Engineer: The target is a bacterial HTH arsR-type domain-containing protein: MASSELPHPRAEELQVGPILLALADENRRRVVAELAARPDEERLCASFELPVGKSSRTHHWRVLREAGLVYQRDAGNRLYMRLRKEDLDRRFPGLIQAVIAADRNPR

The starting antibody Fv, numbered sequentially along its heavy (H:) and light (L:) chains, is: VH: EVQLVQSGAEVKKPGSSVKVSCKASGGNFSLSTISWVRQAPGQGLEWMGGIFPFLGSANYAQKFQGRVTITADESTSTAYMELSSLRSEDTAVYYCARQSLLPSESLEVSWGQGTLVTVSS VL: NFMLTQPHSVSESPGKTVTISCTRSSGSIGDNFVYWYQQRPGSAPTTVIYRDTNRPSGVPDRFSGSIDSSSNSASLTISGLKTEDEADYYCQSYDSDANELVFGGGTKLTVL

In silico complex, binder last:
């Protein structure tokens, strides 16, 4: 019963505003960029090397999930996530790639 | 309603560059995507690339990577497409096309009038 | 990378119905929205269908879009054909793997 235990926005509920707010933080953009590199794979949330403490990491995971950027699966003492690329590309074609490209080539 | 007005027709020599402009009016320019699409005489529509003006980030079709540069100026609500190292097969009508990211706007695609670029020696 | 295949041309008499197909070569047609554009000779394209089935304001309700999962295709149906419907028609979708827009090859509609 993956994902059904954590609240996620439905695909038709995704909005550009909350998504852009979630991506304003550089740590969350880094996580999204890493997930986008292998969009068909789940990653253990603890496997991300972010320069923040544990409580800040938990906050970041919730912000990503509630914006609809990631699908998170609670496996007890471990949390996994993957990019909702199919939903995001359907709703906002090219948006995620544009954000990733902006970090590689800053204005 | 959104309108897109492009710069006028150009005649260019092989090896030169061309820069076409696309001025948008109406709607939120920054929270939209602007694509560039070309059409050679008697041919179909071919996507060249696009830009997200809010971030200024552009993506390009693999075929045009390295020859095309797409930019946007938010202060004038204008997108630009520059194609370098022109060849005769680049003779085409160049269109801009816009789609809003905002659900409060129409989600249809708006098209500019097109810009004929002729490459001949 | 996928392709969108359209018939090169279709023709039909005024008052009749025509359907133009747009078949996706790999992956699912339902993965991304399909758009339909009309281009009359010498003119810029205009949108007649967006996001699979929606008509922009000003497009007559005799234009309709549909998706068929079983044939992996989208269709544009024009009923009550008029001579002003004579144009080229293009489908378009998004390739999530390539991060590119993809256009069909176009269909010339002749109204006899």
């Amino acid at each position: 019963m993956a994902s059904s235990e954590l609240p996620h926005p439905r695909a038709e509920e995704l909005q550009v505003g909350p998504i852009l707010l979630a991506l304003a933080d550089e740590n969350r953009r880094r996580v999204v960029a890493e997930l986008a590199a292998r969009p068909d794979e789940e990653r253990l949330c603890a496997s991300f090397e972010l320069p923040v403490g544990k409580s800040s990491r938990t906050h970041h995971w919730r912000v990503l999930r509630e914006a609809g950027l990631v699908y998170q699966r609670d496996a007890g003492n471990r949390l996994y996530m993957r990019l909702r690329k199919e939903d995001l590309d359907r709703r906002f074609p090219g948006l995620i790639q544009a954000v990733i490209a902006a970090d590689r080539n800053p204005r | 309603e959104v309108q897109l007005v492009q710069s006028g027709a150009e005649v260019k020599k092989p090896g030169s560059s061309v820069k076409v402009s696309c001025k948008a009016s109406g709607g939120n320019f920054s929270l939209s995507t602007i694509s560039w699409v070309r059409q050679a005489p008697g041919q179909g529509l071919e996507w060249m690339g696009g830009i997200f003006p809010f971030l200024g980030s552009a993506n390009y079709a693999q075929k045009f990577q390295g020859r095309v540069t797409i930019t946007a100026d938010e202060s004038t609500s204008t997108a630009y497409m520059e194609l370098s190292s022109l060849r005769s097969e680049d003779t085409a009508v160049y269109y801009c096309a816009r789609q809003s990211l905002l659900p409060s706007e129409s989600l249809e695609v708006s098209w500019g009038q097109g810009t004929l670029v002729t490459v001949s020696s | 990378n996928f392709m969108l295949t359209q018939p090169h041309s279709v023709s039909e008499s005024p008052g009749k119905t025509v359907t133009i197909s747009c078949t996706r070569s790999s992956g699912s047609i339902g993965d991304n929205f399909v758009y339909w554009y009309q281009q009359r000779p010498g003119s810029a394209p205009t949108t007649v269908i967006y996001r699979d089935t929606n008509r922009p304001s000003g497009v007559p309700d005799r234009f309709s879009g549909s998706i068929d999962s079983s044939s992996n295709s989208a269709s544009l149906t024009i009923s009550g054909l008029k001579t002003e419907d004579e144009a080229d028609y293009y489908c378009q979708s998004y390739d999530s793997d390539a991060n590119e827009l993809v256009f069909g090859g176009g269909t010339k509609l002749t109204v006899l």

Analyst: Every structure and outcome here is a prediction, not an experimental measurement.

Engineer: The first replacement is H:G56→D in CDR-H2, where glycine has no steady contact with the target. Does this variant gain or lose affinity?

Analyst: It loses a great deal of predicted affinity, and no reliable binding pose emerges. The contacts don't explain why. The starting design remains our reference.

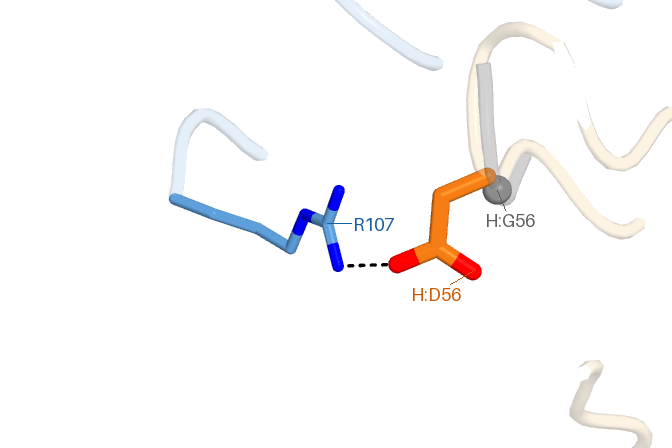
H:G56→D near target R107, with the old residue in gray, the new in orange and the target in blue. Here and below, any dashes link polar atoms that lie close in one sampled model; the text counts only contacts that most of the models share.

Engineer: In CDR-L3, L:S96 hydrogen-bonds to target D89, rests against it, and bonds to target K85 through its own backbone. Assess whether L:S96→N damages binding.

Analyst: It does; predicted binding suffers badly, with no dependable pose. Asparagine is also polar, but its larger amide may not fit where the short hydroxyl meets D89.

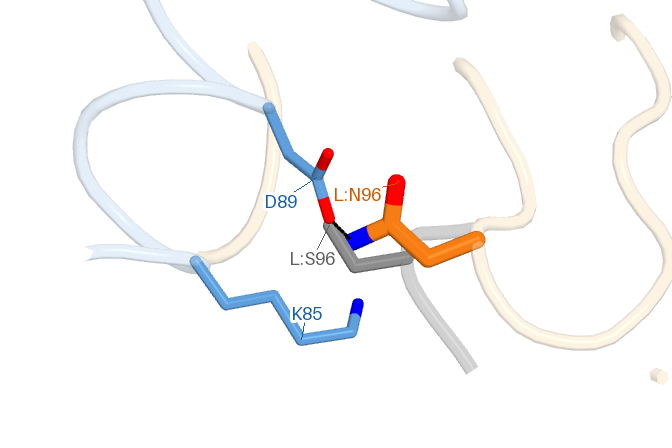
L:S96→N with target K85 and D89.

Engineer: In the same loop, L:N99 lies against target Q97. Is the binder improved by L:N99→I?

Analyst: It appears not; modelled binding worsens sharply, and the binder's placement becomes uncertain. A branched hydrocarbon may be a poorer neighbor for that polar glutamine than an amide is.

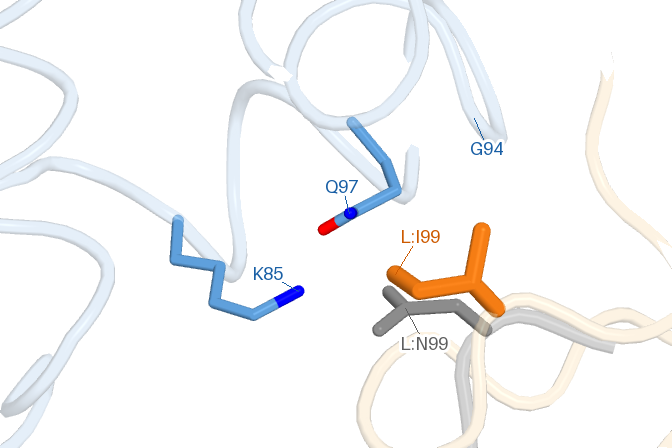
L:N99→I overlaid on the reference pose, with target K85, G94 and Q97.

Engineer: L:D31 in CDR-L1 only grazes target R90. Does L:D31→W weaken or strengthen the association?

Analyst: It weakens it greatly in the prediction, leaving no trustworthy pose. Perhaps the bulky indole cannot be accommodated beside R90.

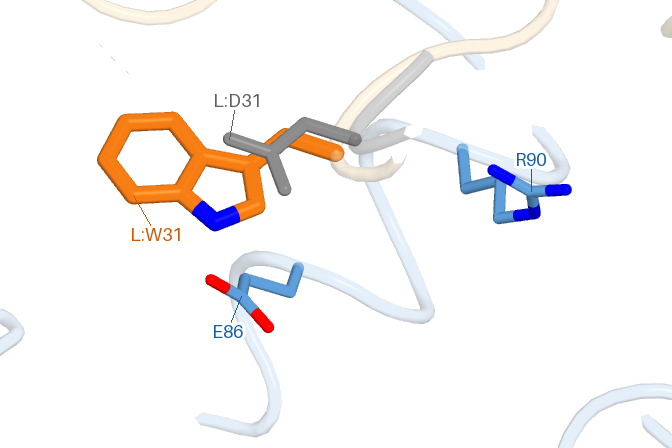
L:D31→W with target E86 and R90.

Engineer: H:L55→E/L:S96→Y replaces a CDR-H2 leucine that packs against target V99 and A102, plus the serine bonded to target K85 and D89. Tell me whether it gains or loses affinity.

Analyst: It loses heavily in computed affinity, without a settled pose. A charge on a hydrophobic patch could be costly, as could a large ring in the serine's place, but this pair doesn't separate them.

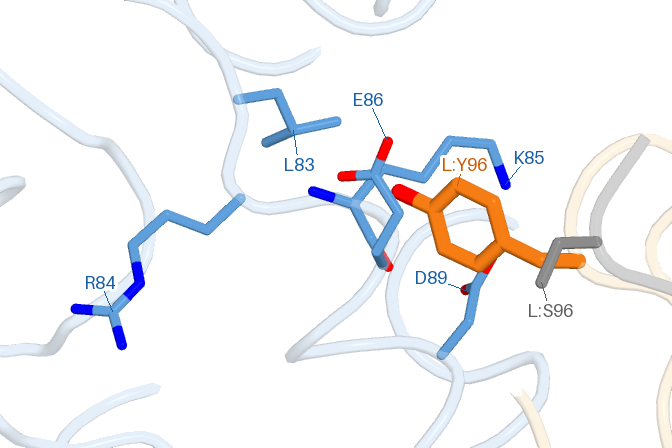
L:S96→Y overlaid on the reference pose, with target L83 through E86 and D89.

Engineer: H:S57 in CDR-H2 touches target A98 and A102 and hydrogen-bonds to the A98 backbone. Does H:S57→A damage binding?

Analyst: It doesn't; predicted binding improves. Alanine keeps only the packing against A98. Nearby, H:F52 gains contact with target G94 and H:N59 bonds to that glycine's backbone, while H:F52 leaves target L20 and H:L55 leaves A102. Removing the hydroxyl may let the loop settle differently against the helix. This variant becomes the reference.

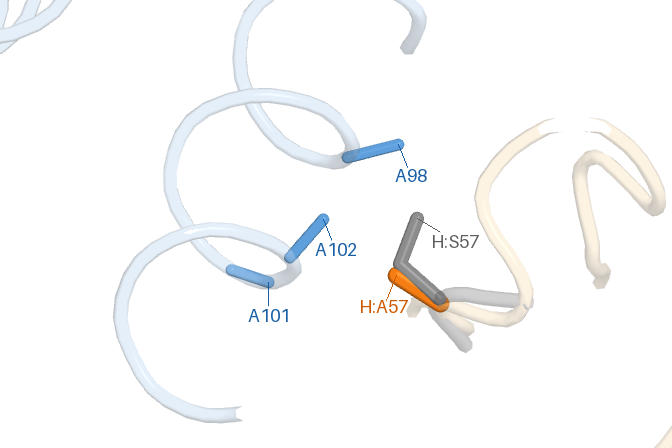
H:S57→A with target A98, A101 and A102.

Engineer: Now H:G56 brushes target R107, and L:N32 in CDR-L1 lightly touches target D89 and R90. Is the binder improved by H:G56→A/L:N32→D?

Analyst: It appears not; computed binding is far worse, with no clear pose. The new aspartate might be repelled by D89, though the alanine could also contribute.

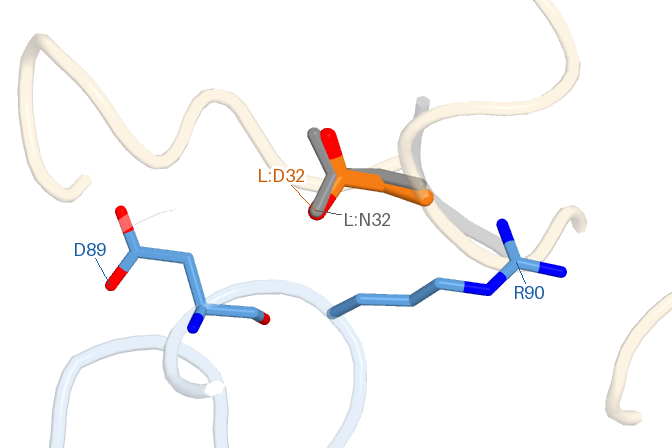
L:N32→D overlaid on the reference pose, with target D89 and R90.

Engineer: L:Y94 in CDR-L3 lies across target D89, P93 and G94 and bonds to the G94 backbone, while L:S96 holds target K85 and D89. Does L:Y94→M/L:S96→N weaken or strengthen the association?

Analyst: It is predicted to weaken it severely, and no pose is convincing. Methionine lacks tyrosine's ring and hydroxyl, but the asparagine was very harmful alone, so methionine's share is unknown.

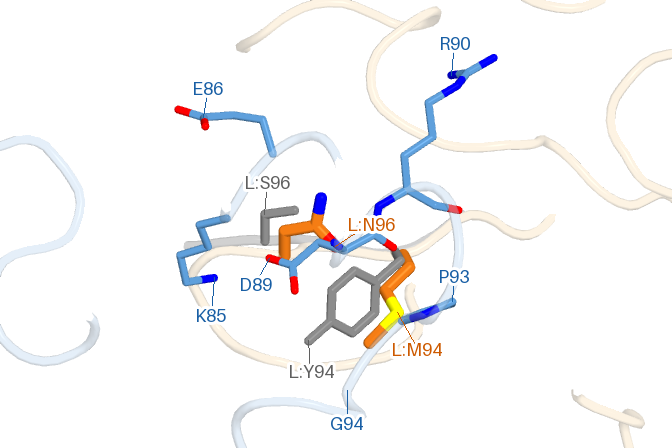
L:Y94→M/L:S96→N overlaid on the reference pose, with target K85, D89, P93 and G94.

Engineer: L:Y94→V/L:S96→Y changes those same two partners of target D89. Does it gain or lose affinity?

Analyst: It loses much of its expected affinity, again without a reliable pose. Valine probably cannot cover the surface the ring does, and tyrosine may crowd the serine's site. Neither effect is isolated.

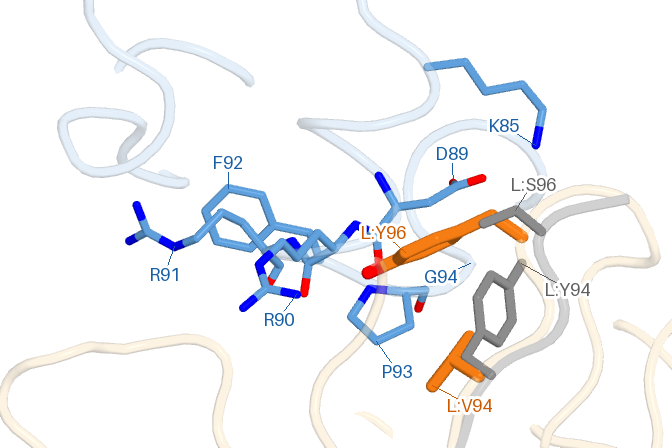
L:Y94→V/L:S96→Y overlaid on the reference pose, with target K85 and D89 through G94.

Engineer: H:L31 in CDR-H1 just reaches target L20, and H:G56 skims target R107. Assess whether H:L31→Y/H:G56→E damages binding.

Analyst: It doesn't; modelled binding improves, and both replacements join the reference. H:Y31 packs against L20, while H:E56 finds no lasting partner. The ring's longer reach is a plausible cause, though the two changes come together. Since glutamate is accepted here, the earlier aspartate result is unlikely to reflect charge alone or a need for glycine.

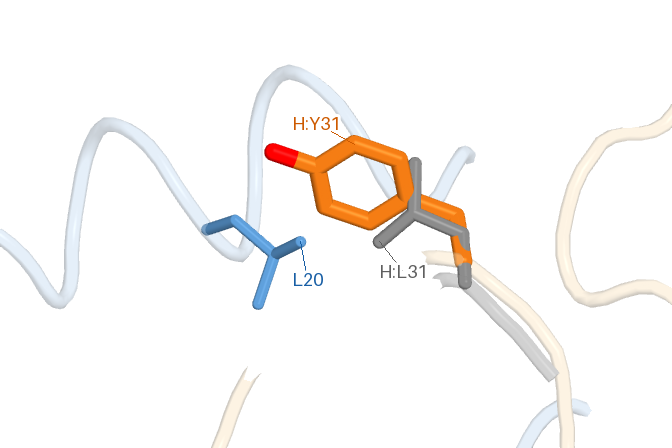
H:L31→Y with target L20.

Engineer: H:F54 in CDR-H2 now sits against target L20 and L95, and L:D31 still grazes target R90. Is the binder improved by H:F54→I/L:D31→A?

Analyst: It appears so in the prediction, making this the new reference. H:I54 keeps the L20 contact, and the L:A31 backbone hydrogen-bonds to R90. H:Y31 gains target V16, H:L55 trades target A98 for L20, and H:N59 packs against A98. Smaller side chains may let both loops sit better, but neither replacement can take sole credit.

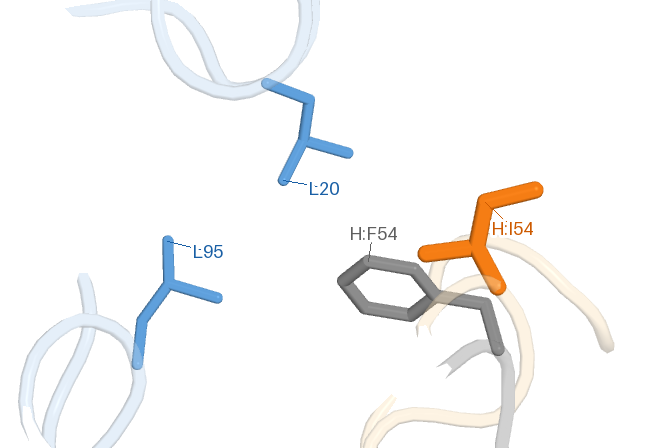
H:F54→I with target L20 and L95.

Engineer: H:P103 in CDR-H3 has no consistent contact, and L:N32 only brushes target D89 and R90. Does H:P103→D/L:N32→Q weaken or strengthen the association?

Analyst: It does neither appreciably, as modelled, so the reference stands. H:D103 hydrogen-bonds to target Q15 and forms a salt bridge with target R91, which also bonds to the H:L101 backbone. L:Q32 skims target E86, D89 and R90, while L:S96 loses its bond to D89. That loss, or the cost of stripping water from charged groups, may offset the gains.

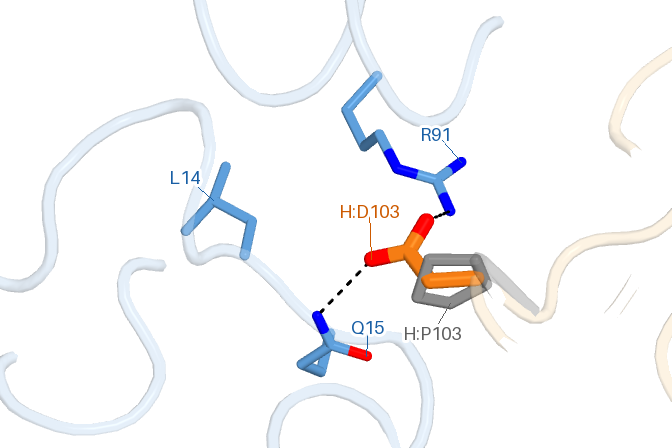
H:P103→D with target L14, Q15 and R91.

Engineer: H:E56→Y/L:S96→K replaces a glutamate with no steady partner and the serine bonded to target K85 and D89. Tell me whether it gains or loses affinity.

Analyst: It loses predicted affinity and isn't kept. H:Y56 rests on target R107, and H:N59 stops packing against target A98. L:K96 touches D89 but forms no salt bridge, and both of the serine's hydrogen bonds are gone. Their loss is a likely cause, although the tyrosine's part is unresolved.

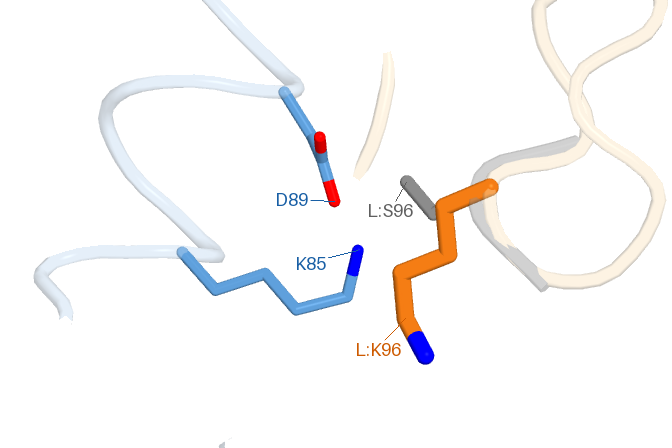
L:S96→K with target K85 and D89.

Engineer: H:A57 packs against target A98, and the L:A31 backbone bonds to target R90. Does restoring the starting residues with H:A57→S/L:A31→D damage binding?

Analyst: It doesn't; computed binding is about stable, and the reference keeps both alanines. H:S57 regains its bond to the A98 backbone, while L:D31 merely grazes R90. H:L55 shifts from target L20 to A98, and H:N59 loses its packing there. These exchanges may cancel, suggesting that the earlier advantage of H:A57 depends on its surroundings.

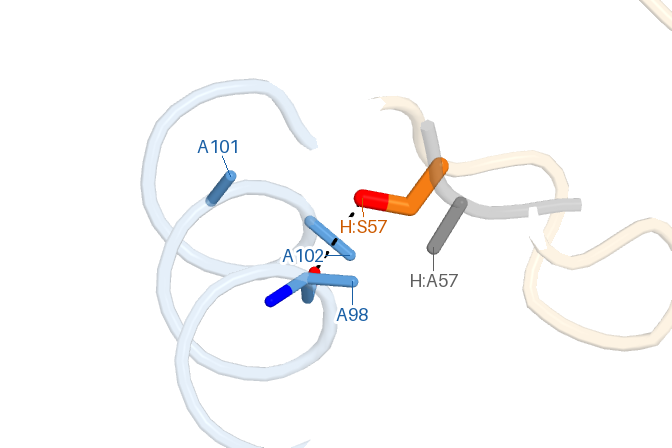
H:A57→S with target A98, A101 and A102.

Engineer: L:F33 in CDR-L1 lies against target R90. Is the binder improved by L:F33→H?

Analyst: It appears not; predicted binding hardly changes, so phenylalanine stays. Histidine keeps the R90 contact, and the H:L101 backbone gains a bond to target R91. Either flat ring seems able to support R90.

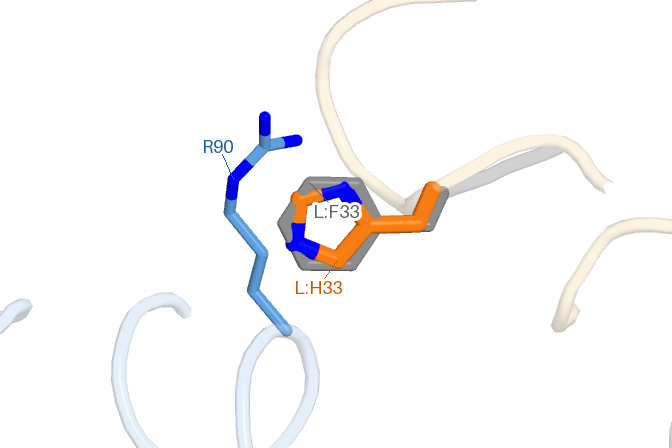
L:F33→H with target R90.

Engineer: Which design is best overall?

Analyst: The one carrying H:L31→Y/H:F54→I/H:G56→E/H:S57→A/L:D31→A. It is predicted to bind far better than the start, with a confidently modelled interface. Its sequence is: VH: EVQLVQSGAEVKKPGSSVKVSCKASGGNFSYSTISWVRQAPGQGLEWMGGIFPILEAANYAQKFQGRVTITADESTSTAYMELSSLRSEDTAVYYCARQSLLPSESLEVSWGQGTLVTVSS VL: NFMLTQPHSVSESPGKTVTISCTRSSGSIGANFVYWYQQRPGSAPTTVIYRDTNRPSGVPDRFSGSIDSSSNSASLTISGLKTEDEADYYCQSYDSDANELVFGGGTKLTVL

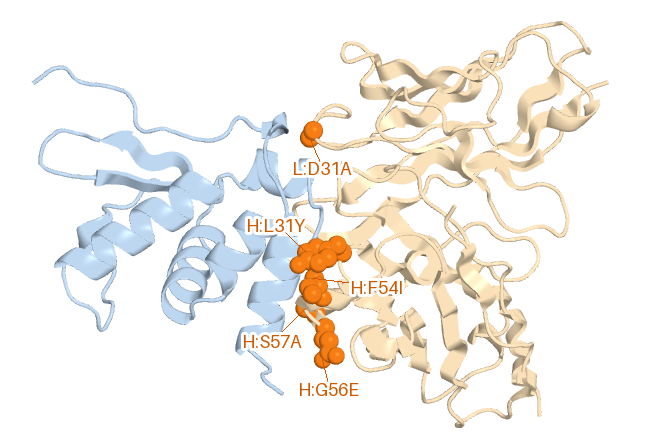
The whole final complex, with the target pale blue, the binder pale orange and side chains that differ from the start as orange spheres.

Engineer: What does this target want from a binder?

Analyst: The predictions favor hydrophobic heavy-chain residues over the target's helical V16, L20, L95, A98 and V99. H:Y31 and H:L101 cover V16, aliphatic H:I54 and H:L55 meet L20, and aromatic H:F52 and small H:A57 lie against A98. H:N59 adds hydrogen bonds to the target backbone.

On the light chain, they favor keeping a small hydroxyl at L:S96 for target D89, with L:Y94 alongside and polar L:N99 against target Q97, although that tyrosine is never replaced alone. Target R90 is held by a salt bridge from L:D52, the backbones of L:G30 and L:A31, and a ring at L:F33, where histidine also serves.

They argue against larger residues at L:S96, tryptophan at L:A31, isoleucine at L:N99 and aspartate at H:E56. Extra polar contacts alone don't ensure better predicted binding; the favored designs adjust the hydrophobic packing while preserving the bonds around target D89 and R90.